# Substitutions in a minibinder against Aeromonas hemoglobin

The starting design was a 73-residue minibinder, with two helices and their connecting loop laid against a mostly helical face of hemoglobin from Aeromonas. All structures and binding changes described here were computed by a model assessing predicted interfaces, and none was measured.

Target sequence: MTFDEIDLVQRAWSRISLFSNAFVREIYQELFRLDERLETMFSLTDDRLIDKVAQTLNTVLTSLEQLDSLRFIIRHLGERHRQYGVLPAHFDLVKEAMTRVMACRLGEYFTPALALAWSGAYDEIAAIMIEGLQAEEPCTEGADMDISQ

Starting binder: SRAARVRAARRRLALAQLVLRQIDYFFPTLDADQPPSLHTPASRRTYRRIHDEVEAALRREIARLKRFLRENA

Backbone model:
């Protein structure tokens, strides 16, 4: 990403982050509208998941100039998403949901230049997440987990 | 330049320390946010492995960055 693209995304995020829990809750609402089956994968009965996602988004988006330093962390976050039953195709739905909520909240400030910069940032992060999601798991049915081996 | 490398190292150190300080938030050893049906022994082992791998990597990076800053800042 270029410095100008990072700057566009980070300025947009500074406006959204004032209400980051509401933003994240709206993303989940939109995500469930796009695919109702996803609703059973998450517990939204309290704010713990929402807080975790909001803080994770804030850490990543405010540190986009250090994305190489975050790559290891993002890859491991991707690996954890396998435990939720997340598939690579779900990242397309999340992109659509996040983009719609951003456009709604930013209105005129969601310019074509910002839309392109956001799309590029999301795609770069999602590719790292998918690398972790698709990393080969240690075999749990074989002797690999047996201490006698 | 050295000055640019030092500034980058300070930012990287701050980020690594932030994530480590909140590691149980980012990488819990048990994810209470998942439905109980997903709380299996295998899932718990995976959560523990990921937590421990990330913690070890962060501690190595922090140590490396602190040494670099002592030598160059």
């Amino acid at each position: 990403m270029t410095f100008d693209e990072i700057d566009l995304v980070q300025r947009a995020w500074s406006r959204i982050s004032l209400f980051s829990n509401a933003f994240v809750r709206e993303i989940y609402q939109e995500l469930f509208r796009l695919d109702e089956r996803l609703e059973t994968m998450f517990s939204l009965t309290d704010d713990r998941l929402i807080d975790k996602v909001a803080q994770t988004l804030n850490t990543v988006l405010t540190s986009l100039e250090q994305l190489d330093s975050l790559r290891f962390i993002i890859r491991h976050l991707g690996e954890r998403h396998r435990q939720y039953g997340v598939l690579p195709a779900h990242f397309d739905l999340v992109k659509e949901a996040m983009t719609r909520v951003m456009a709604c909240r930013l209105g005129e400030y969601f310019t074509p230049a910002l839309a392109l910069a956001w799309s590029g940032a999301y795609d770069e992060i999602a590719a790292i997440m998918i690398e972790g999601l698709q990393a080969e798991e240690p075999c749990t049915e074989g002797a690999d987990m047996d201490i006698s081996q | 330049s050295r000055a640019a490398r030092v500034r980058a190292a300070r930012r990287r150190l701050a980020l690594a320390q932030l994530v480590l300080r909140q590691i149980d938030y980012f990488f819990p050893t048990l994810d209470a946010d998942q439905p109980p049906s997903l709380h299996t022994p295998a899932s718990r082992r995976t959560y523990r492995r990921i937590h421990d791998e990330v913690e070890a990597a962060l501690r190595r990076e922090i140590a490396r960055l602190k040494r670099f800053l002592r030598e160059n800042a």

The binder's first helix ran along target Q55, T59, Q66 and L70. Its loop placed F27 against target I73, H76 and L77, and offered acidic side chains to target R48, K52 and R80. The second helix covered the target surface from F72 to Q83. Each design was made from the best one so far, the incumbent, and compared with it.

## 1. T to A at position 46

Binder T46, in the second helix, rested against target Q83. Alanine left predicted binding about the same, and threonine stayed. The smaller side chain still reached that glutamine, suggesting that the hydroxyl contributed little.

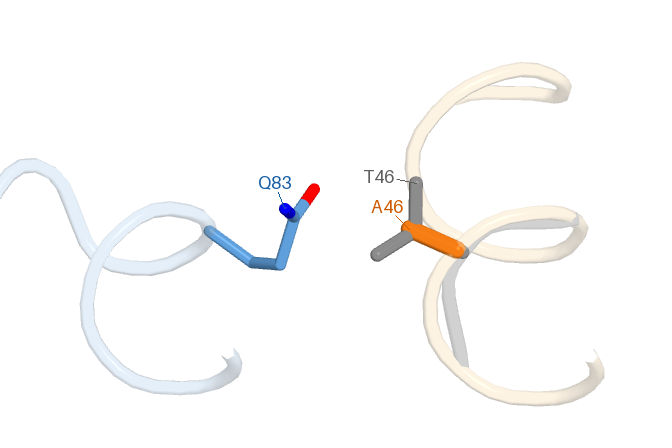
T to A at position 46 beside target Q83, with the old side chain gray, the new one orange and target residues blue. Dashes in these pictures mark polar contacts in a single prediction; the text counts only contacts that most of the models share.

## 2. F to D at position 26

At the end of the first helix, binder F26 lay across target Q55, T56 and T59, its backbone hydrogen-bonded to target R80. Aspartate scored far below the incumbent and was dropped. The complex could not be placed reliably, so the cost of trading a nonpolar ring for a charge is only a plausible explanation.

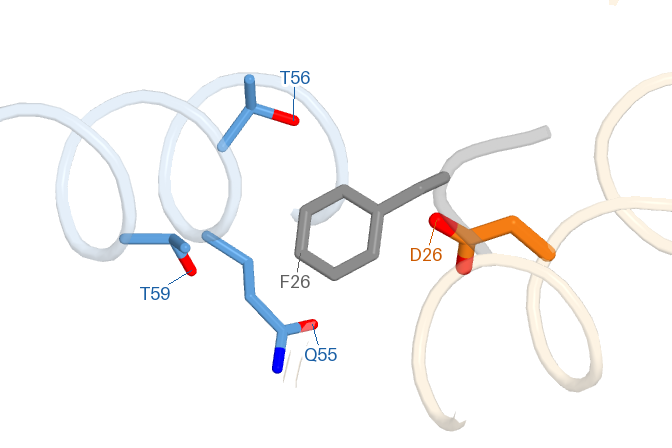
F to D at position 26, with the variant laid onto the earlier pose beside target Q55, T56 and T59.

## 3. F to Y at position 27

The binder's loop residue F27 sat against target I73, H76 and L77. The predicted effect was neutral, so phenylalanine remained. Tyrosine kept the packing against target H76 and L77 and hydrogen-bonded to the backbone of I73, but contacts lost by neighboring binder F26 may have offset this.

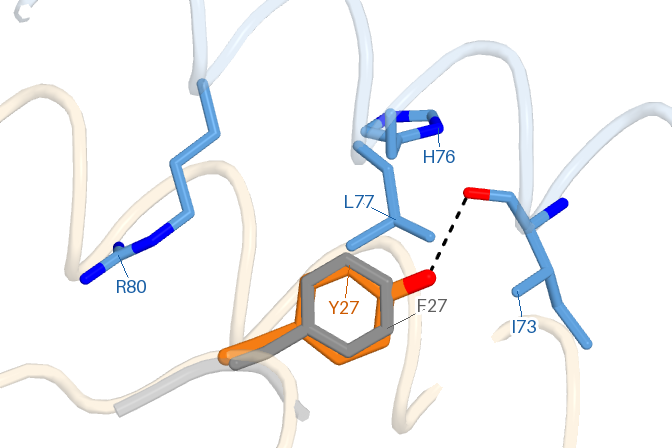
F to Y at position 27, with target I73, H76, L77 and R80.

## 4. D to E at position 31 and E to L at position 53

Binder D31, in the loop, formed salt bridges with target K52 and R80 and a hydrogen bond with target Y84. Binder E53, in the second helix, hydrogen-bonded to target H76. The pair brought a large predicted loss and was discarded.

The pose shifted, with E31 pairing with target R48 and L53 meeting target A143. Disruption of the polar network probably mattered, though neither substitution was tested alone.

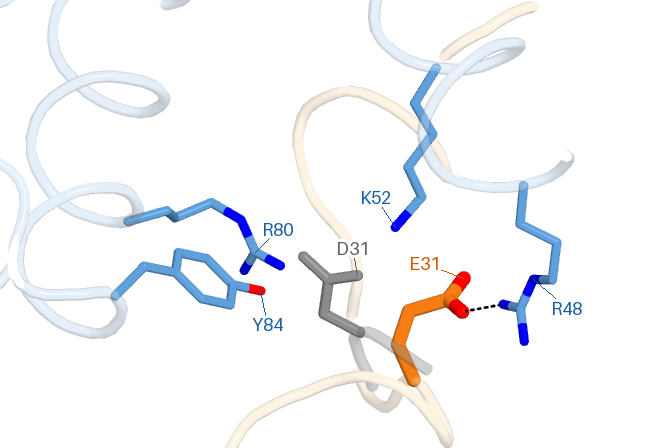
D to E at position 31, with target R48, K52, R80 and Y84.

## 5. Y to F at position 47

Binder Y47, in the second helix, leaned on target Q83. Removing its hydroxyl was predicted to strengthen binding greatly, and this design became the incumbent. The ring now met target R80 as well as Q83, and the backbone hydrogen bond to that arginine passed from binder F26 to P28. The hydroxyl may have kept the ring from settling against the arginine.

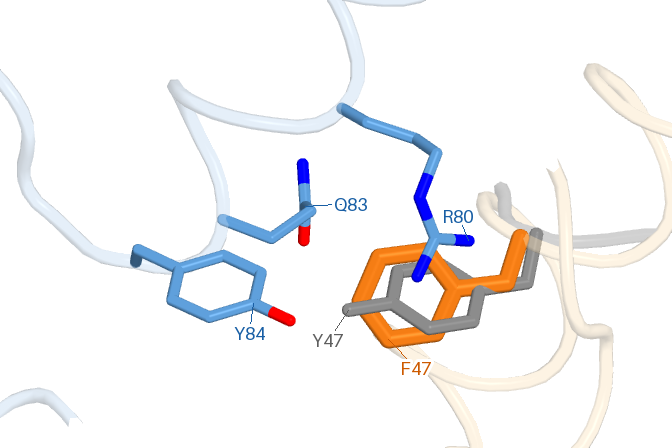
Y to F at position 47, with target R80, Q83 and Y84.

## 6. L to F at position 15 and A to L at position 57

Binder L15, in the first helix, touched target S63, Q66 and L70, while binder A57, in the second, touched target F72. Enlarging both scored far below the incumbent, and neither substitution was kept.

F15 extended to target T59 and I73, and L57 stayed on target F72, but binder Q22 and F26 lost packing against target Q55 and T59, respectively. Extra bulk at either site may have disturbed the fit.

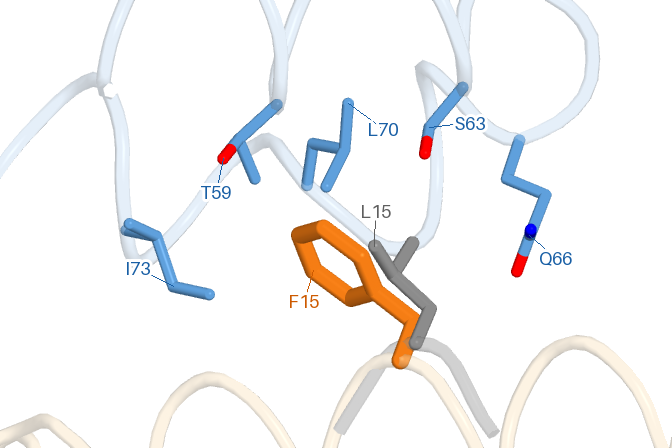
L to F at position 15, with target T59, S63, Q66, L70 and I73.

## 7. F to D at position 26 and D to N at position 33

Binder F26 covered target Q55, T56 and T59, and the loop's D33 contacted target L49 and formed a salt bridge with target K52. The predicted effect was strongly negative, leaving the incumbent in place.

D26 only grazed target R80, N33 lay against target S43, and binder F27 came away from target I73 and H76. Aspartate at 26 had already caused a large predicted loss alone, so the asparagine's share is unclear.

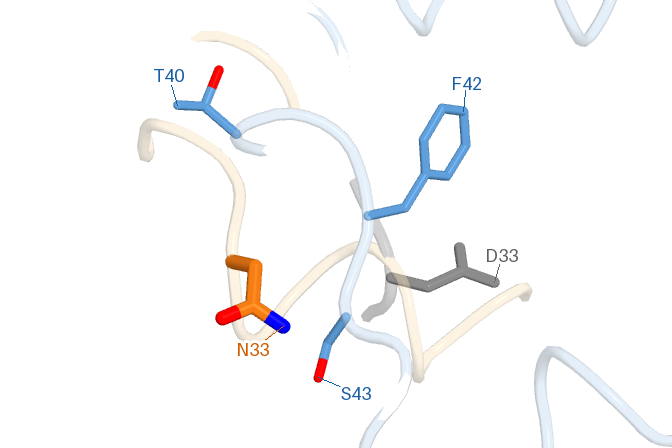
D to N at position 33, with the old binder laid onto the new pose beside target T40, F42 and S43.

## 8. F to D at position 27 and D to W at position 31

In the binder's loop, F27 nestled among target I73, H76, L77 and R80, while D31 made polar contacts with target K52, R80 and Y84. Together the substitutions were predicted to weaken binding sharply and were set aside.

W31 lay against target L49, R80 and Y84, but D27 found no lasting partner. Lost nonpolar packing, lost salt bridges or both could account for the result.

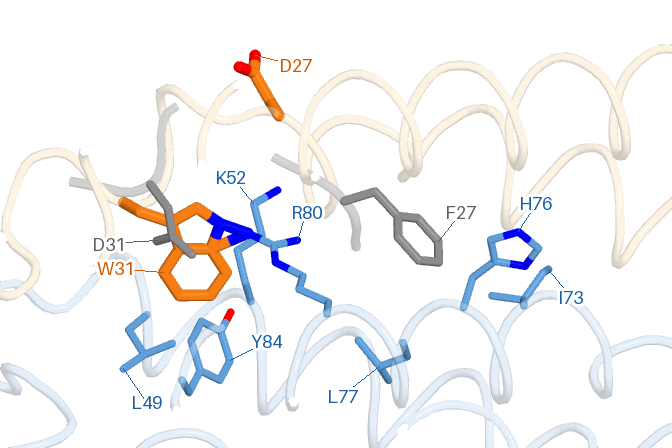
D to W at position 31 and F to D at position 27, with target L49, K52, I73, H76, L77, R80 and Y84.

## 9. F to I at position 26

The ring of binder F26 spanned target Q55, T56 and T59. Isoleucine scored level with the incumbent and was not adopted. It made only light contact with target T56, L77 and R80. Set beside aspartate, this suggests that nonpolar character mattered more here than the ring itself.

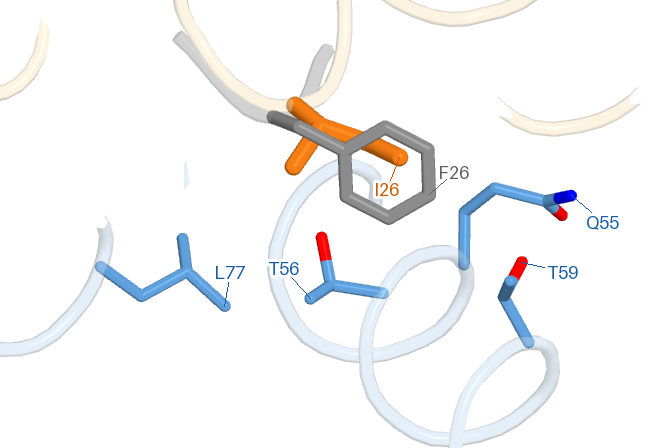
F to I at position 26, with target Q55, T56, T59 and L77.

## 10. R to H at position 12 and F to R at position 27

Binder R12, in the first helix, hydrogen-bonded to target S69 and, through its backbone, to target Q66. Binder F27 occupied the patch around target I73 and L77. A large predicted loss followed, and the incumbent stood.

H12 kept the backbone bond and still touched target S69, whereas R27 had no stable contact. Charge at 27 is a likely cause, although here, as with aspartate, a second substitution clouded the comparison.

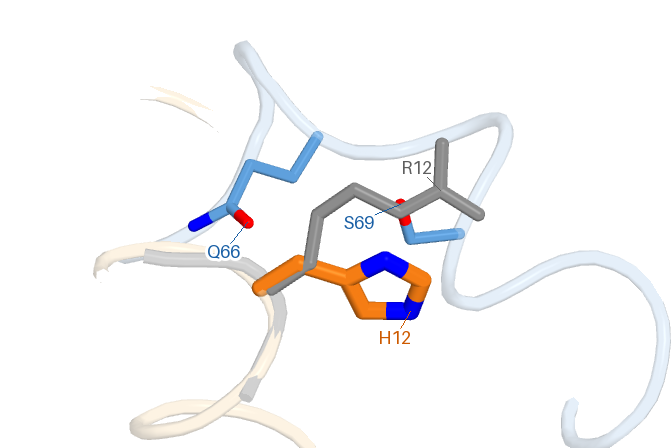
R to H at position 12, with target Q66 and S69.

## 11. A to Y at position 16

Binder A16, in the first helix, had no consistent contact with the target. Tyrosine gave a predicted gain and was carried forward. Its ring reached target S69, F72 and I73, and it hydrogen-bonded to the backbone of S69. It appears to have filled unused space, covering nonpolar surface while finding a polar partner.

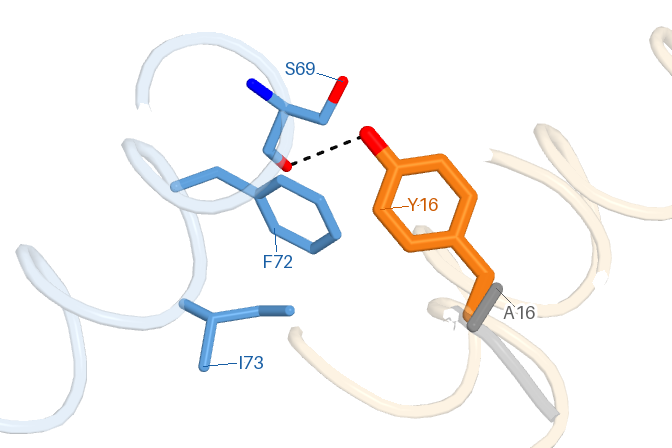
A to Y at position 16, with target S69, F72 and I73.

## 12. Y to A at position 25 and L to D at position 30

Binder Y25, in the first helix, rested on target K52 and Q55, while the loop's L30 made no sustained contact. This design scored above the incumbent and replaced it.

A25 retained both neighbors, and D30 brushed target R48. Binder L18 and Q22 now engaged target T59, and binder F26 reached target I73. Less bulk may have let the helix settle, or the new acid may have suited the basic surroundings; the two effects cannot be separated.

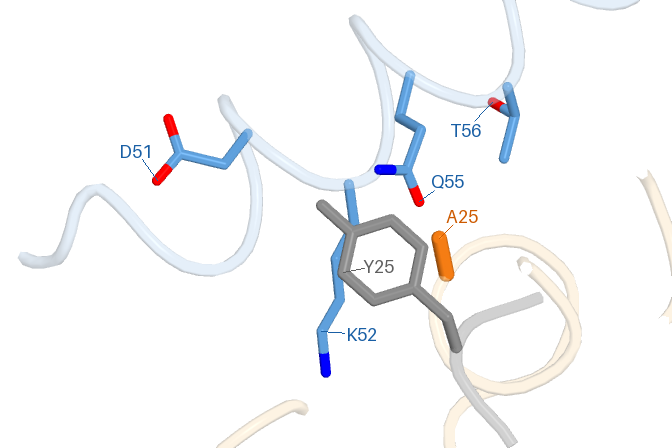
Y to A at position 25, with target D51, K52, Q55 and T56.

## 13. Q to G at position 22 and A to P at position 32

Binder Q22, in the first helix, touched target Q55 and hydrogen-bonded to target T59, and the loop's A32 lay against target R48. The predicted effect was negative, so both were retained.

G22 lost those contacts, P32 only skimmed the arginine, and binder L18 and A25 lost their packing. Glycine may have loosened the helix, though proline could also have constrained the loop.

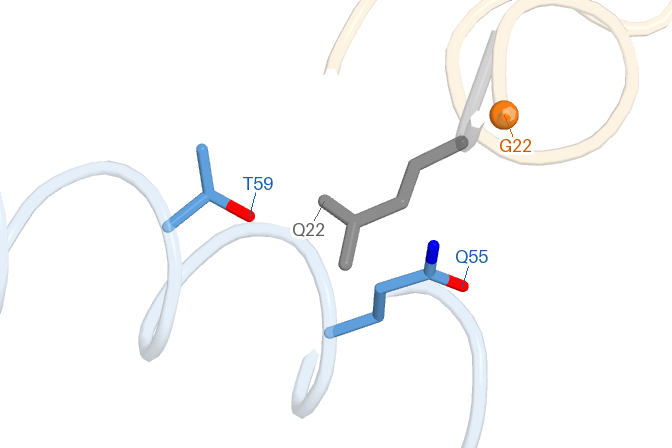
Q to G at position 22, with target Q55 and T59.

## 14. R to F at position 11

Binder R11, in the first helix, made glancing contact with target Q66. Predicted binding hardly moved, and arginine stayed. Phenylalanine touched the same residue just as lightly, as might be expected at the interface's rim.

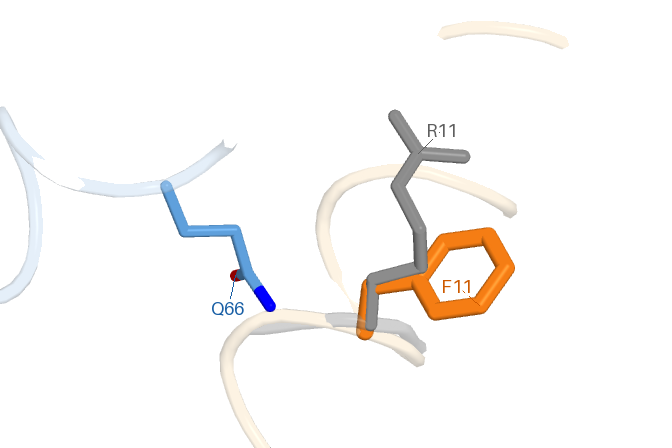
R to F at position 11, with target Q66.

## 15. F to R at position 47

Binder F47 now sat against target R80, Q83 and Y84. Arginine scored about even with the incumbent and was not kept. It still lay along target R80 despite their like charges, and binder D24 gained a salt bridge to target K52. These contacts may have balanced the repulsion.

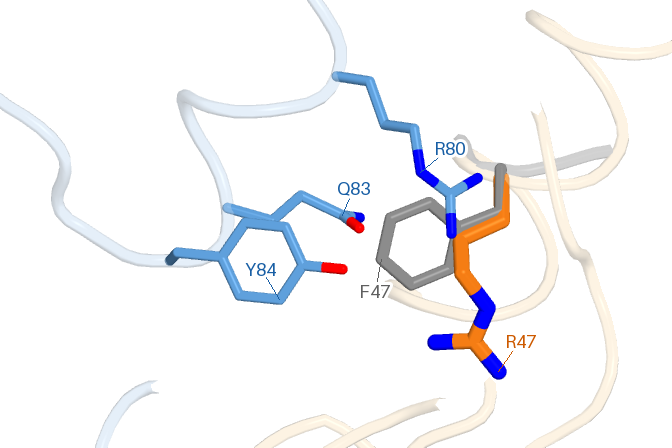
F to R at position 47, with target R80, Q83 and Y84.

## 16. F to L at position 47

The same binder ring, against target R80, Q83 and Y84, was next exchanged for leucine. There was no clear predicted gain or loss, and F47 remained. Leucine contacted target R80 and Q83. Phenylalanine, arginine and leucine thus all reached target R80 where tyrosine had not, suggesting that this packing counted for more than aromaticity.

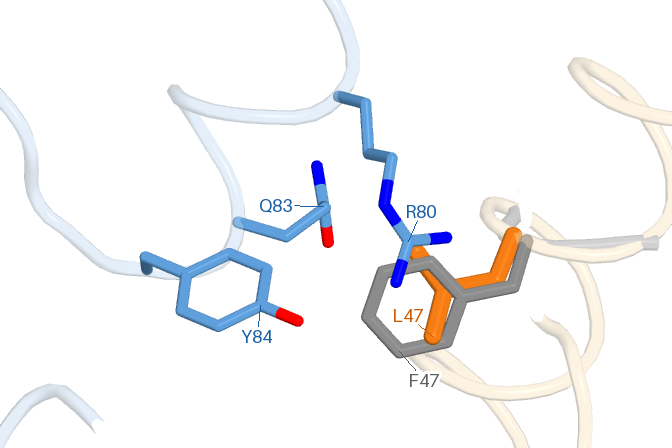
F to L at position 47, with target R80, Q83 and Y84.

## 17. L to A at position 38

Binder L38, in the loop, touched target Q83 and Y84. Shortening it had little predicted effect, and the incumbent was unchanged. Alanine still met target Y84 while binder S43 gained packing against target Q83, perhaps compensating.

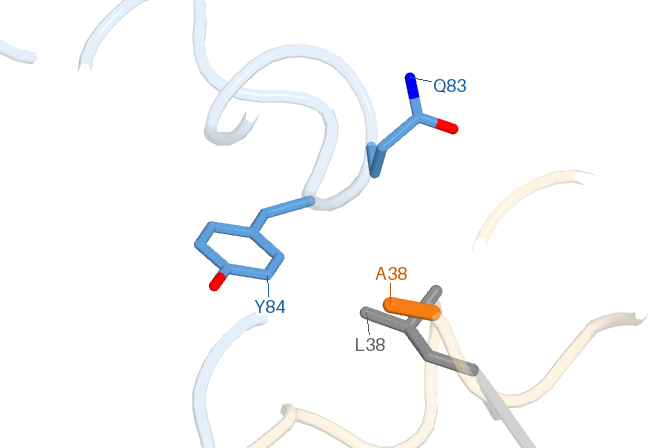
L to A at position 38, with target Q83 and Y84.

## 18. V to Y at position 54

Binder V54, in the second helix, abutted target H76. Tyrosine was predicted to weaken binding and was dropped. It added contacts with target F72 and I73, but binder L18 left target T59 and binder S43 lost its hydrogen bond to target Q83. The larger ring may have displaced the helices.

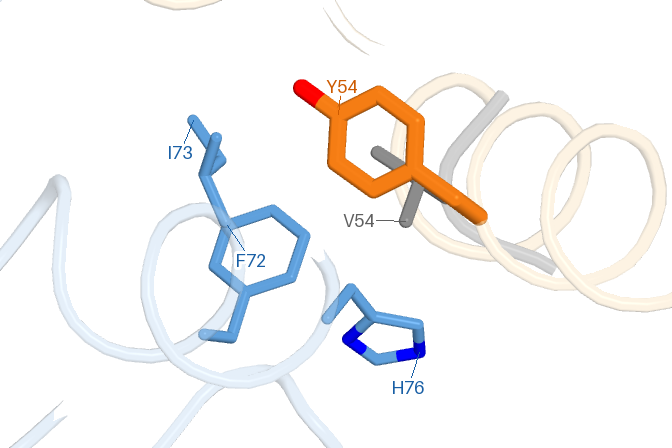
V to Y at position 54, with target F72, I73 and H76.

## 19. D to Y at position 24

Binder D24, in the first helix, was just within reach of target K52. The design scored much like the incumbent, which was retained. Tyrosine's contact was equally faint, so this position probably contributed little.

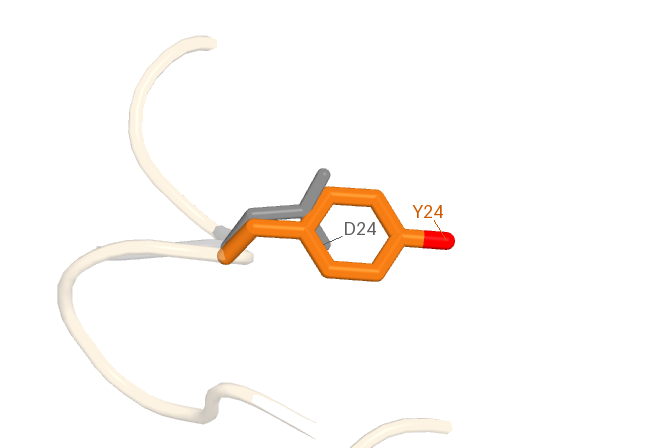
D to Y at position 24, with no target residue close enough to be drawn.

## The final design and what the target favors

Design 12 was the best overall, with predicted binding far stronger than at the start. It carried A to Y at position 16, Y to A at position 25, L to D at position 30 and Y to F at position 47, and its interface was modelled with confidence.

Final binder: SRAARVRAARRRLALYQLVLRQIDAFFPTDDADQPPSLHTPASRRTFRRIHDEVEAALRREIARLKRFLRENA

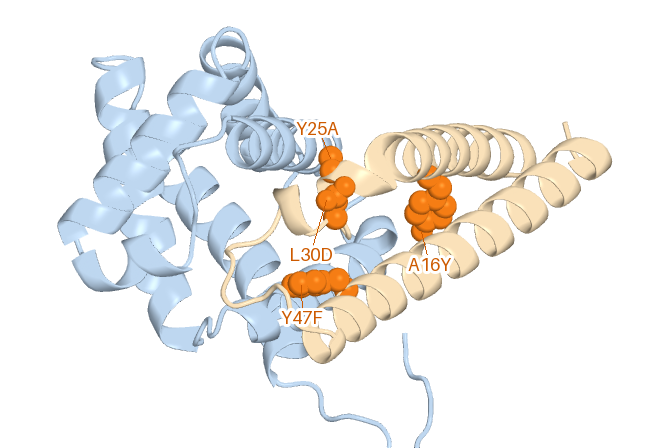
The whole final complex, with the target pale blue, the binder pale orange and side chains that differ from the start as orange spheres.

The predictions favor a nonpolar center over target F72, I73 and L77. On the binder, that means tyrosine at 16, phenylalanine or isoleucine at 26, and phenylalanine or tyrosine at 27. At 47 they favor a side chain that lies against target R80, with phenylalanine, leucine and arginine comparable.

Around that center, the modelled interface used binder R12, Q22 and Q34 for hydrogen bonds, and D33 and R49 for salt bridges. Alanine at 25 and aspartate at 30 were favored as a pair, while positions 11, 24, 38 and 46 tolerated the substitutions tried.

The predictions argue against aspartate at 26 and tyrosine at 47 or 54. Less certainly, because the substitutions came in pairs, they also disfavor charge at 27, added bulk at 15 and 57, glycine at 22 with proline at 32, and glutamate at 31 with leucine at 53.